# Design review: a nanobody against bacterial ribosomal protein bS16

The target, small ribosomal subunit protein bS16: MLRIRLSRHGRKKDPHYRVVVAEKHKAREGRFVEIVGYYNPALKPVRLKLDLDRIEHWVKQGAQPSNTVRVLINKVRQST

The starting nanobody: QVQLVESGGGSAQPGGSLRLSCAVSGSISDIHIAGWFRQAPGKQRELVARISRVFDYINYADSVKGRFTISRDNGWNTVYLQSNSLKPEDSAVYYCNVDTDPDDEDGEDGYWGQGTQVTVSS

Backbone model:
Amino acid sequence: MLRIRLSRHGRKKDPHYRVVVAEKHKAREGRFVEIVGYYNPALKPVRLKLDLDRIEHWVKQGAQPSNTVRVLINKVRQST
Amino acid sequence: QVQLVESGGGSAQPGGSLRLSCAVSGSISDIHIAGWFRQAPGKQRELVARISRVFDYINYADSVKGRFTISRDNGWNTVYLQSNSLKPEDSAVYYCNVDTDPDDEDGEDGYWGQGTQVTVSS
């Protein structure tokens, strides 16, 4: 089953996240099908960029967003 | 290097309240999600409540919504669970969990406390 989830990227004290489409157990190993966004909470302002068209495509294909990704999607939609 | 110490467990009557605390030591800048899980005898460990740095998102298990409240101090040094309207089915060992990966849904790669027993008399 495909998931849309955060994948930790960057250094230990400088966390960057990619939002990725991956198999349920492979995203932690850095194996993913597609990068569909970025989330950097350390920046001012916080950097949050999502490719909503690609996310919608994968959801239609049965990919399940994590709870965190659902929150991120909502934040992006509210600012449009 | 993150250590967790739970407190506040014990016995309660039905309808009673307990306030659980989890003291977190170590670098707080590495924690992005914290919460409480519980495990009753013969059952799998289940989520009770989690709070995330990602926009302060909070997730409760359906079985505790409206009765339990998760909170934290400003520094993420302590995580609390205010457990109101307790029922016998809330009896379990309650575990604190913290994690640097907010999408580690089961907390498997996070840090766990030793657990504190909550017993609600029938």

The site is a basic face of the target, with Arg3, Arg5, Tyr17 and Arg28 beside a helix carrying Asn67, Thr68, Val71 and Leu72. The binder's acidic CDR3 loop meets the arginines, CDR2 lies against the helix, and CDR1 touches target Tyr17. Numbering is sequential along each chain, not by an antibody scheme.

Nothing here is measured in a lab: structures and outcomes alike are computed. Each round modifies the template, the best design so far, which changes only when a variant beats it.

## Round 1: methionine in place of Phe55; leucine in place of Thr100, Asp103 and Asp104

Following these replacements, the binder is predicted to bind far less tightly. No reliable complex emerges. In the template, Phe55 of CDR2 covers the target helix. In CDR3, Thr100's backbone hydrogen-bonds to target Tyr17, Asp103 to target Leu6, Ser66 and Thr68, and Asp104 pairs with target Arg28. Losing the two carboxylates may matter, but no replacement is isolated.

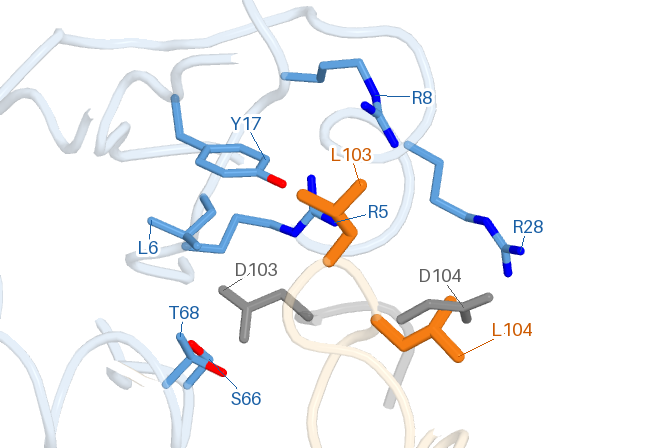
Leucine in place of Asp103 and Asp104 near target Arg5, Arg28, Ser66 and Thr68, with old side chains gray, new ones orange and target residues blue. Only one of the repeated predictions is pictured each time, with dashes for its possible hydrogen bonds; only those that persist from model to model count as bonds in the text.

## Round 2: leucine in place of Phe55

The predicted verdict is neutral, so the template stays. Leucine keeps phenylalanine's contacts with target Leu72 and Lys75 but loses Leu48 and Val71. Binder Val54 reaches target Leu72 and binder Asp30 pairs with target Arg8, perhaps compensating.

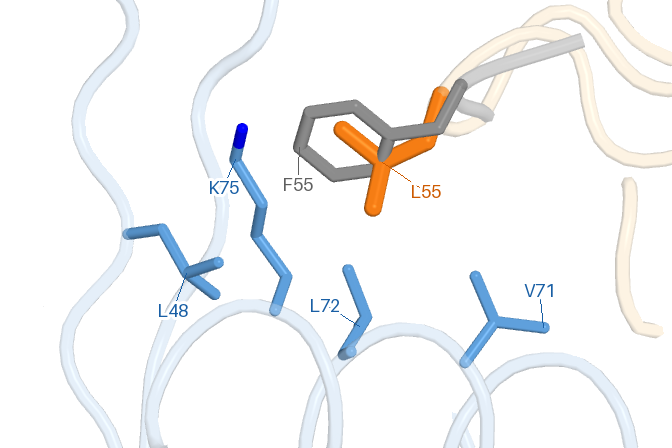
Leucine in place of Phe55, with target Leu48, Val71, Leu72 and Lys75.

## Round 3: serine in place of Asp30, tryptophan in place of Val54, glutamate in place of Asp103

Benchmarked against the template, this variant ranks far lower for predicted binding. Its placement is uncertain. Asp30 in CDR1 only grazes target Lys12, whereas Val54 rests against target Tyr39 and Thr68. Tryptophan may be too bulky there, or glutamate too long for Asp103's hydrogen bonds.

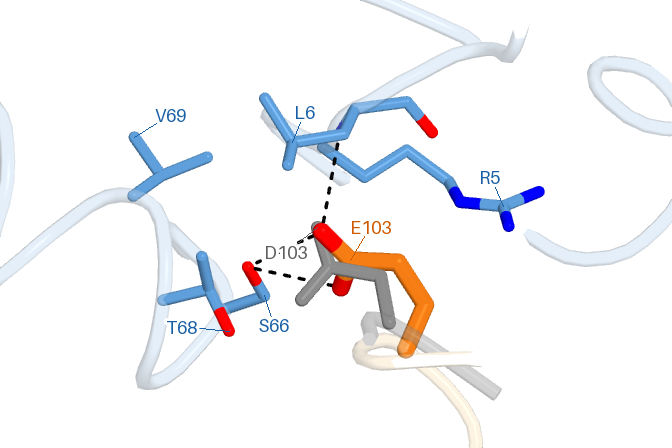
Glutamate in place of Asp103, with target Arg5, Leu6, Ser66 and Thr68.

## Round 4: glutamate in place of Pro102

Per the model, this probably lowers affinity sharply. No dependable binding mode remains. Proline, in CDR3, only brushes target Leu6, Tyr17 and Thr68, so the likely problem is a charge forced into partly nonpolar surroundings.

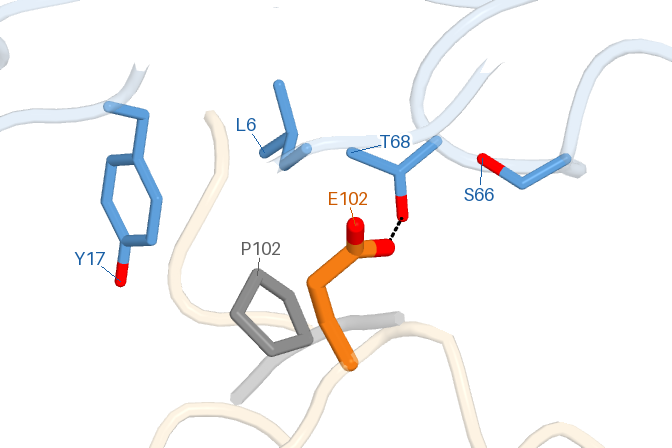
Glutamate in place of Pro102, with target Leu6, Tyr17, Ser66 and Thr68.

## Round 5: proline in place of Asp101

With this replacement, much weaker binding is expected. The variant cannot be placed with confidence. Proline removes the salt bridge to target Arg5 and restricts the CDR3 backbone; either could explain the loss.

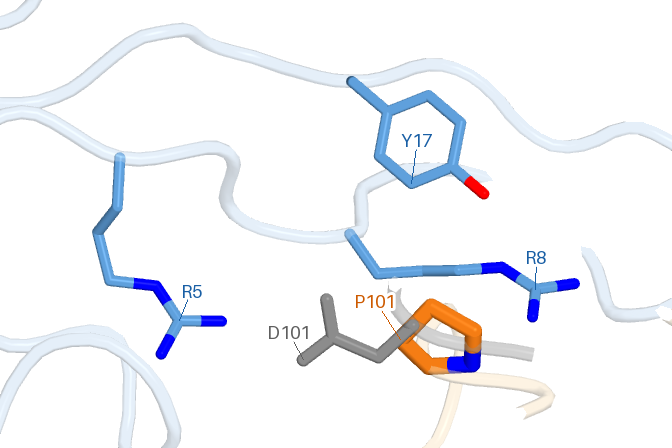
Proline in place of Asp101, overlaid on the template's pose, with target Arg5, Arg8 and Tyr17.

## Round 6: glutamine in place of Asp109

The computed verdict is neutral, and aspartate stays. Its salt bridge from CDR3 to target Arg28 dwindles to a glancing contact, suggesting that this charge is dispensable here.

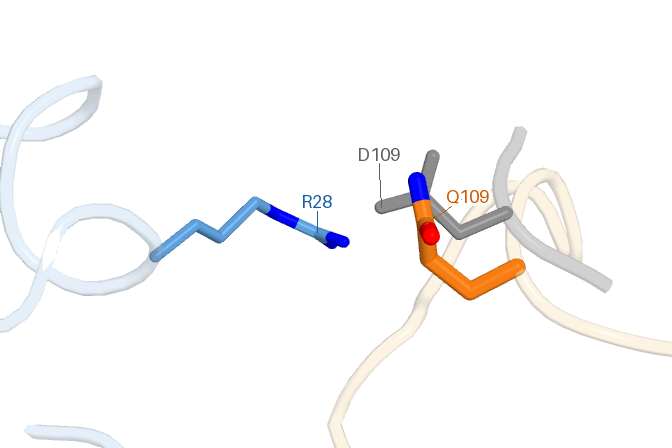
Glutamine in place of Asp109, with target Arg28.

## Round 7: lysine in place of Ser52, threonine in place of Asp104, aspartate in place of Glu105

Against the template, this variant ranks far higher for predicted binding, and it becomes the new template. In CDR2, lysine hydrogen-bonds to target Asn67, where serine had no steady partner. Thr104 gives up the salt bridge to target Arg28, while Asp105 keeps the one to target Arg3 and also packs against it. Binder Asp30 and His32 engage target Arg8. Lysine's reach plausibly helps, but the credit cannot be divided.

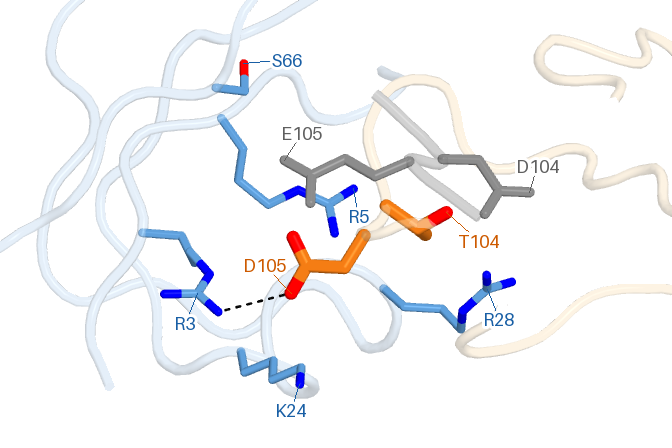
Aspartate in place of Glu105 and threonine in place of Asp104, with target Arg3, Arg5 and Arg28.

## Round 8: arginine in place of Lys52, isoleucine in place of Phe55, aspartate in place of Thr104

The model suggests that this set lowers affinity. Arginine loses the hydrogen bond to target Asn67, isoleucine loses target Leu72 and Lys75, and Asp104 fails to recover its bridge to target Arg28. Binder Pro102 also slips off target Leu6, Ser7 and Arg8. These losses apparently outweigh new hydrogen bonds from binder Val54 and Asp105.

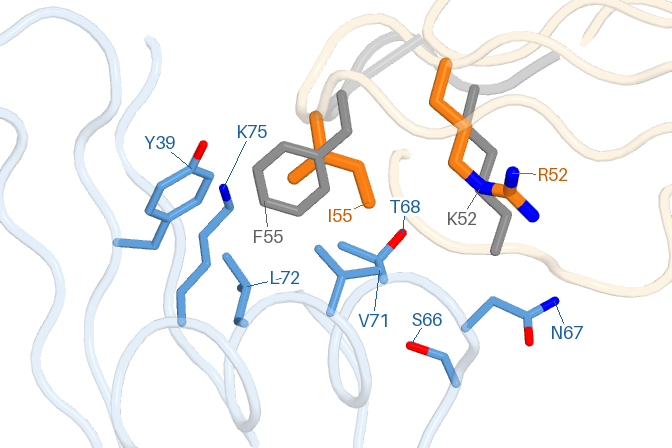
Isoleucine in place of Phe55 and arginine in place of Lys52, with target Tyr39, Asn67, Thr68, Val71 and Leu72.

## Round 9: lysine in place of Arg53, leucine in place of Tyr57, isoleucine in place of Pro102, tyrosine in place of Asp109

Following these replacements, tighter binding is predicted, and all four enter the template. In CDR2, Lys53 drops a marginal contact with target Tyr17, while Leu57 adds target Thr68 to its packing against Asn67 and Val71. Ile102 covers target Leu6, Ser7, Arg8 and Tyr17, as proline did. Tyr109 trades the bridge to target Arg28 for a hydrogen bond to His25 and packing along Lys24 and Arg28, whose long stems suit an aromatic ring. Binder Lys52 now bonds to target Thr68. Broader packing may explain the shared gain.

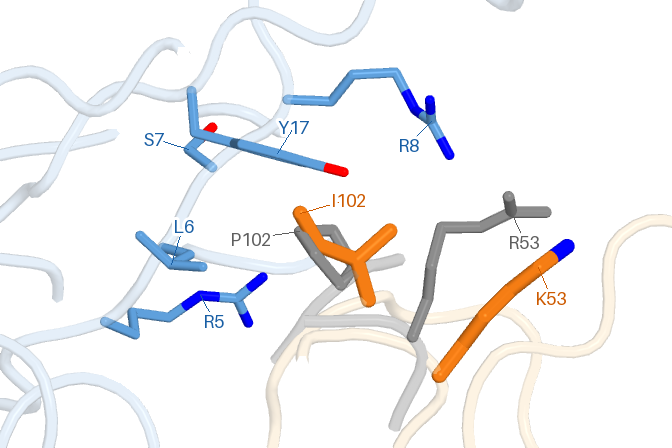
Isoleucine in place of Pro102 and lysine in place of Arg53, with target Leu6, Ser7, Arg8 and Tyr17.

## Round 10: asparagine in place of Asp99, glutamate in place of Asp105, phenylalanine in place of Asp106, aspartate in place of Tyr109

The predicted verdict on these CDR3 replacements is a large loss. Glu105 preserves the template's contacts with target Ser66 and Asn67, but the other three find no steady partner. Gone are Asp99's salt bridge to target Arg28, Asp106's bridges to target Arg3 and Lys24, and Tyr109's packing. Together these probably anchor the loop.

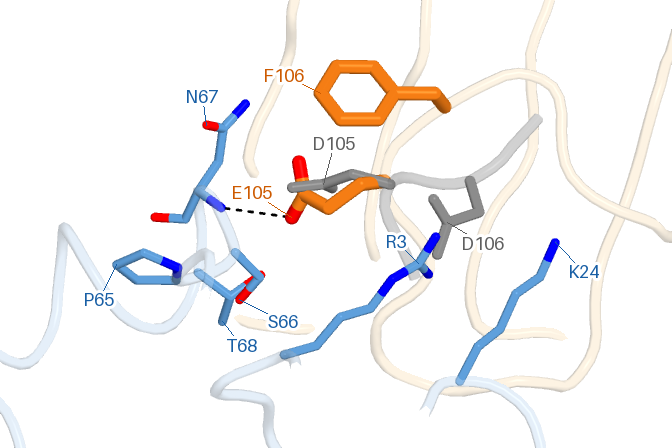
Glutamate in place of Asp105 and phenylalanine in place of Asp106, with target Arg3, Lys24, Ser66 and Asn67.

## Round 11: histidine in place of Asp99, leucine in place of Asp101, valine in place of Asp103

Compared with the template, this variant ranks far lower for predicted binding. It yields no trustworthy complex. The new side chains cannot reproduce the salt bridges to target Arg5 and Arg28 or Asp103's bonds to target Ser66 and Thr68, which likely strips CDR3 of its central grip.

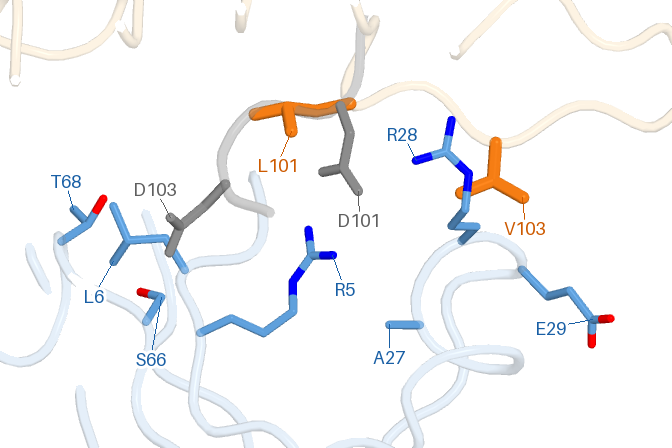
Valine in place of Asp103 and leucine in place of Asp101, overlaid on the template's pose, with target Arg5, Arg28, Ser66 and Thr68.

## Round 12: valine in place of Phe55 and Leu57, arginine in place of Asn59

According to the model, these CDR2 replacements probably reduce affinity greatly. Val55 keeps phenylalanine's partners, but the shorter Val57 loses target Asn67 and Val71, and Arg59 loses asparagine's hydrogen bond to target Asn67. A looser hold on the helix is the likely cause.

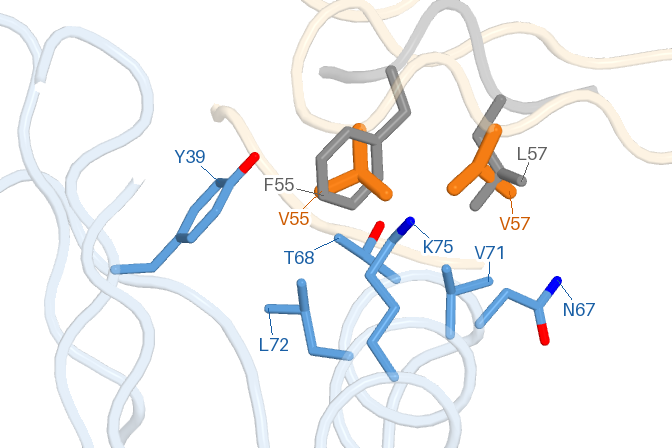
Valine in place of Phe55 and Leu57, with target Tyr39, Asn67, Thr68, Val71 and Leu72.

## Round 13: asparagine in place of Ile102, tyrosine in place of Asp103, phenylalanine in place of Asp105, arginine in place of Tyr109

After these replacements, binding is expected to be far weaker. No convincing pose is found. Plausibly, asparagine is too polar for Ile102's niche, the rings crowd the aspartates' polar sites near target Ser66, and arginine is repelled by target Lys24 and Arg28.

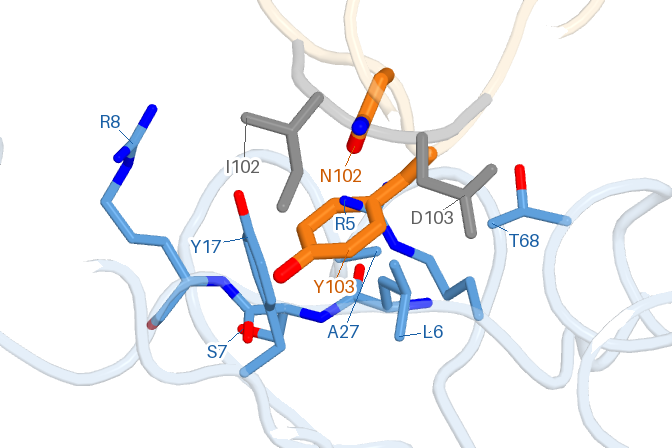
Tyrosine in place of Asp103 and asparagine in place of Ile102, overlaid on the template's pose, with target Arg5, Leu6, Tyr17 and Thr68.

## Round 14: arginine in place of Lys52

The computed verdict is a large loss. Despite keeping the charge, arginine loses the hydrogen bond to target Thr68. Nearby, binder Leu57 leaves target Thr68 and binder Asn59 leaves target Asn67. The broad guanidinium group seems to fit poorly, consistent with round 8.

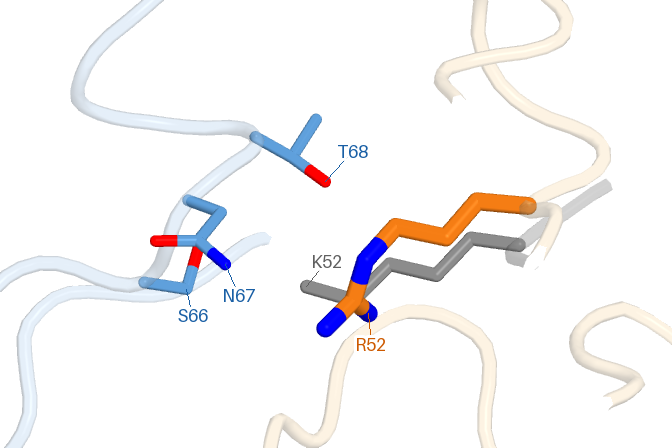
Arginine in place of Lys52, with target Ser66, Asn67 and Thr68.

## Round 15: valine in place of Phe55, leucine in place of Ile102, asparagine in place of Asp106, threonine in place of Glu108

Measured against the template's predicted binding, this variant ranks far lower. Its position on the target is unresolved. Two replacements reshape nonpolar contacts; the others remove CDR3 charges that pair with target Arg3 and Lys24. The lost salt bridges are plausible culprits, though shape may contribute.

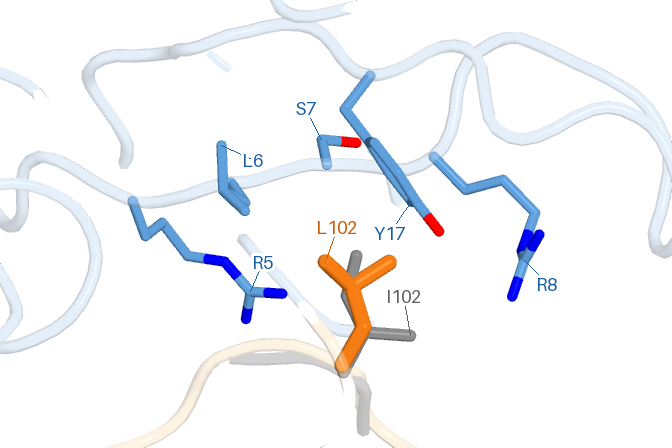
Leucine in place of Ile102, with target Leu6, Ser7, Arg8 and Tyr17.

## Round 16: asparagine in place of Lys52, threonine in place of Leu57, glutamate in place of Asp99, phenylalanine in place of Asp101

Per the model, this combination probably cuts affinity steeply. Again no reliable complex forms. The shorter CDR2 side chains may fall short of the target helix, and phenylalanine cannot pair with target Arg5 and Arg28. Glu99 retains its charge, but its own effect is unknown.

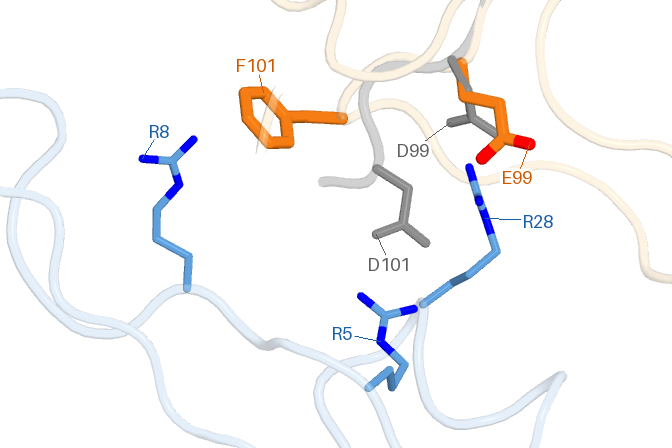
Phenylalanine in place of Asp101 and glutamate in place of Asp99, overlaid on the template's pose, with target Arg5, Arg8 and Arg28.

## Round 17: leucine in place of Phe55

Following this replacement, the binder is predicted to bind more tightly, and leucine is carried forward. It keeps target Tyr39, Val71 and Leu72 and yields target Thr68 to binder Val54, while binder Asp105 gains packing against target Asn67. The same replacement is neutral in round 2, so its benefit appears to depend on the intervening changes.

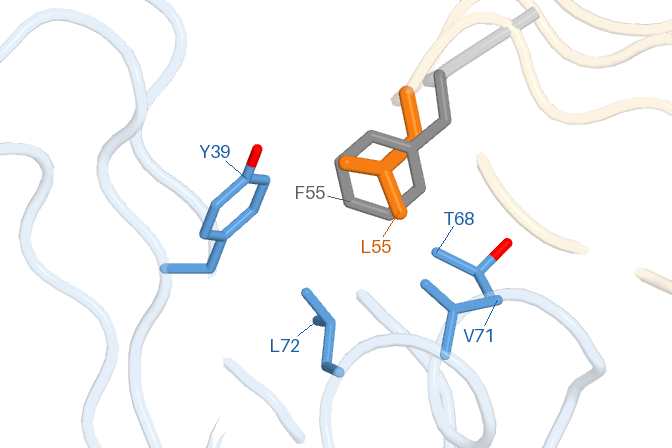
Leucine in place of Phe55, with target Tyr39, Thr68, Val71 and Leu72.

## What this target wants from a binder

The best design combines rounds 7, 9 and 17, with a confidently modelled interface and far better predicted binding than the start.

Its sequence: QVQLVESGGGSAQPGGSLRLSCAVSGSISDIHIAGWFRQAPGKQRELVARIKKVLDLINYADSVKGRFTISRDNGWNTVYLQSNSLKPEDSAVYYCNVDTDIDTDDGEYGYWGQGTQVTVSS

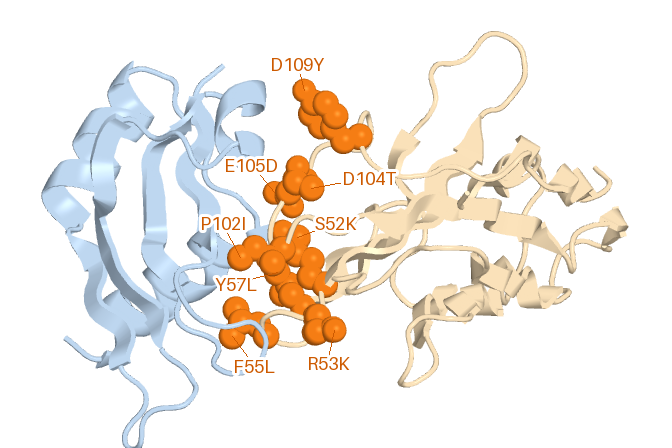
The whole final complex, with the target pale blue, the binder pale orange and side chains that differ from the start as orange spheres.

In CDR3, the predictions favor acids facing the target's basic residues: binder Asp99 and Asp101 at Arg28 and Arg5, and binder Asp106 and Glu108 at Arg3 and Lys24. They also favor keeping binder Asp103, bonded to target Leu6, Ser66 and Thr68, and a nonpolar residue at binder position 102. Among these, only positions 101 and 102 are tested singly. Not every acid is needed, since the best design carries Thr104 and Tyr109.

In CDR2, the predictions favor Lys52 and Asn59 for hydrogen bonds to target Thr68 and Asn67, with Val54, Leu55 and Leu57 providing moderate-sized nonpolar cover along the target helix.

The clearest things to avoid in the binder are arginine at 52, proline at 101 and glutamate at 102, each a large predicted loss alone. Removing several of CDR3's salt bridges at once also fares poorly.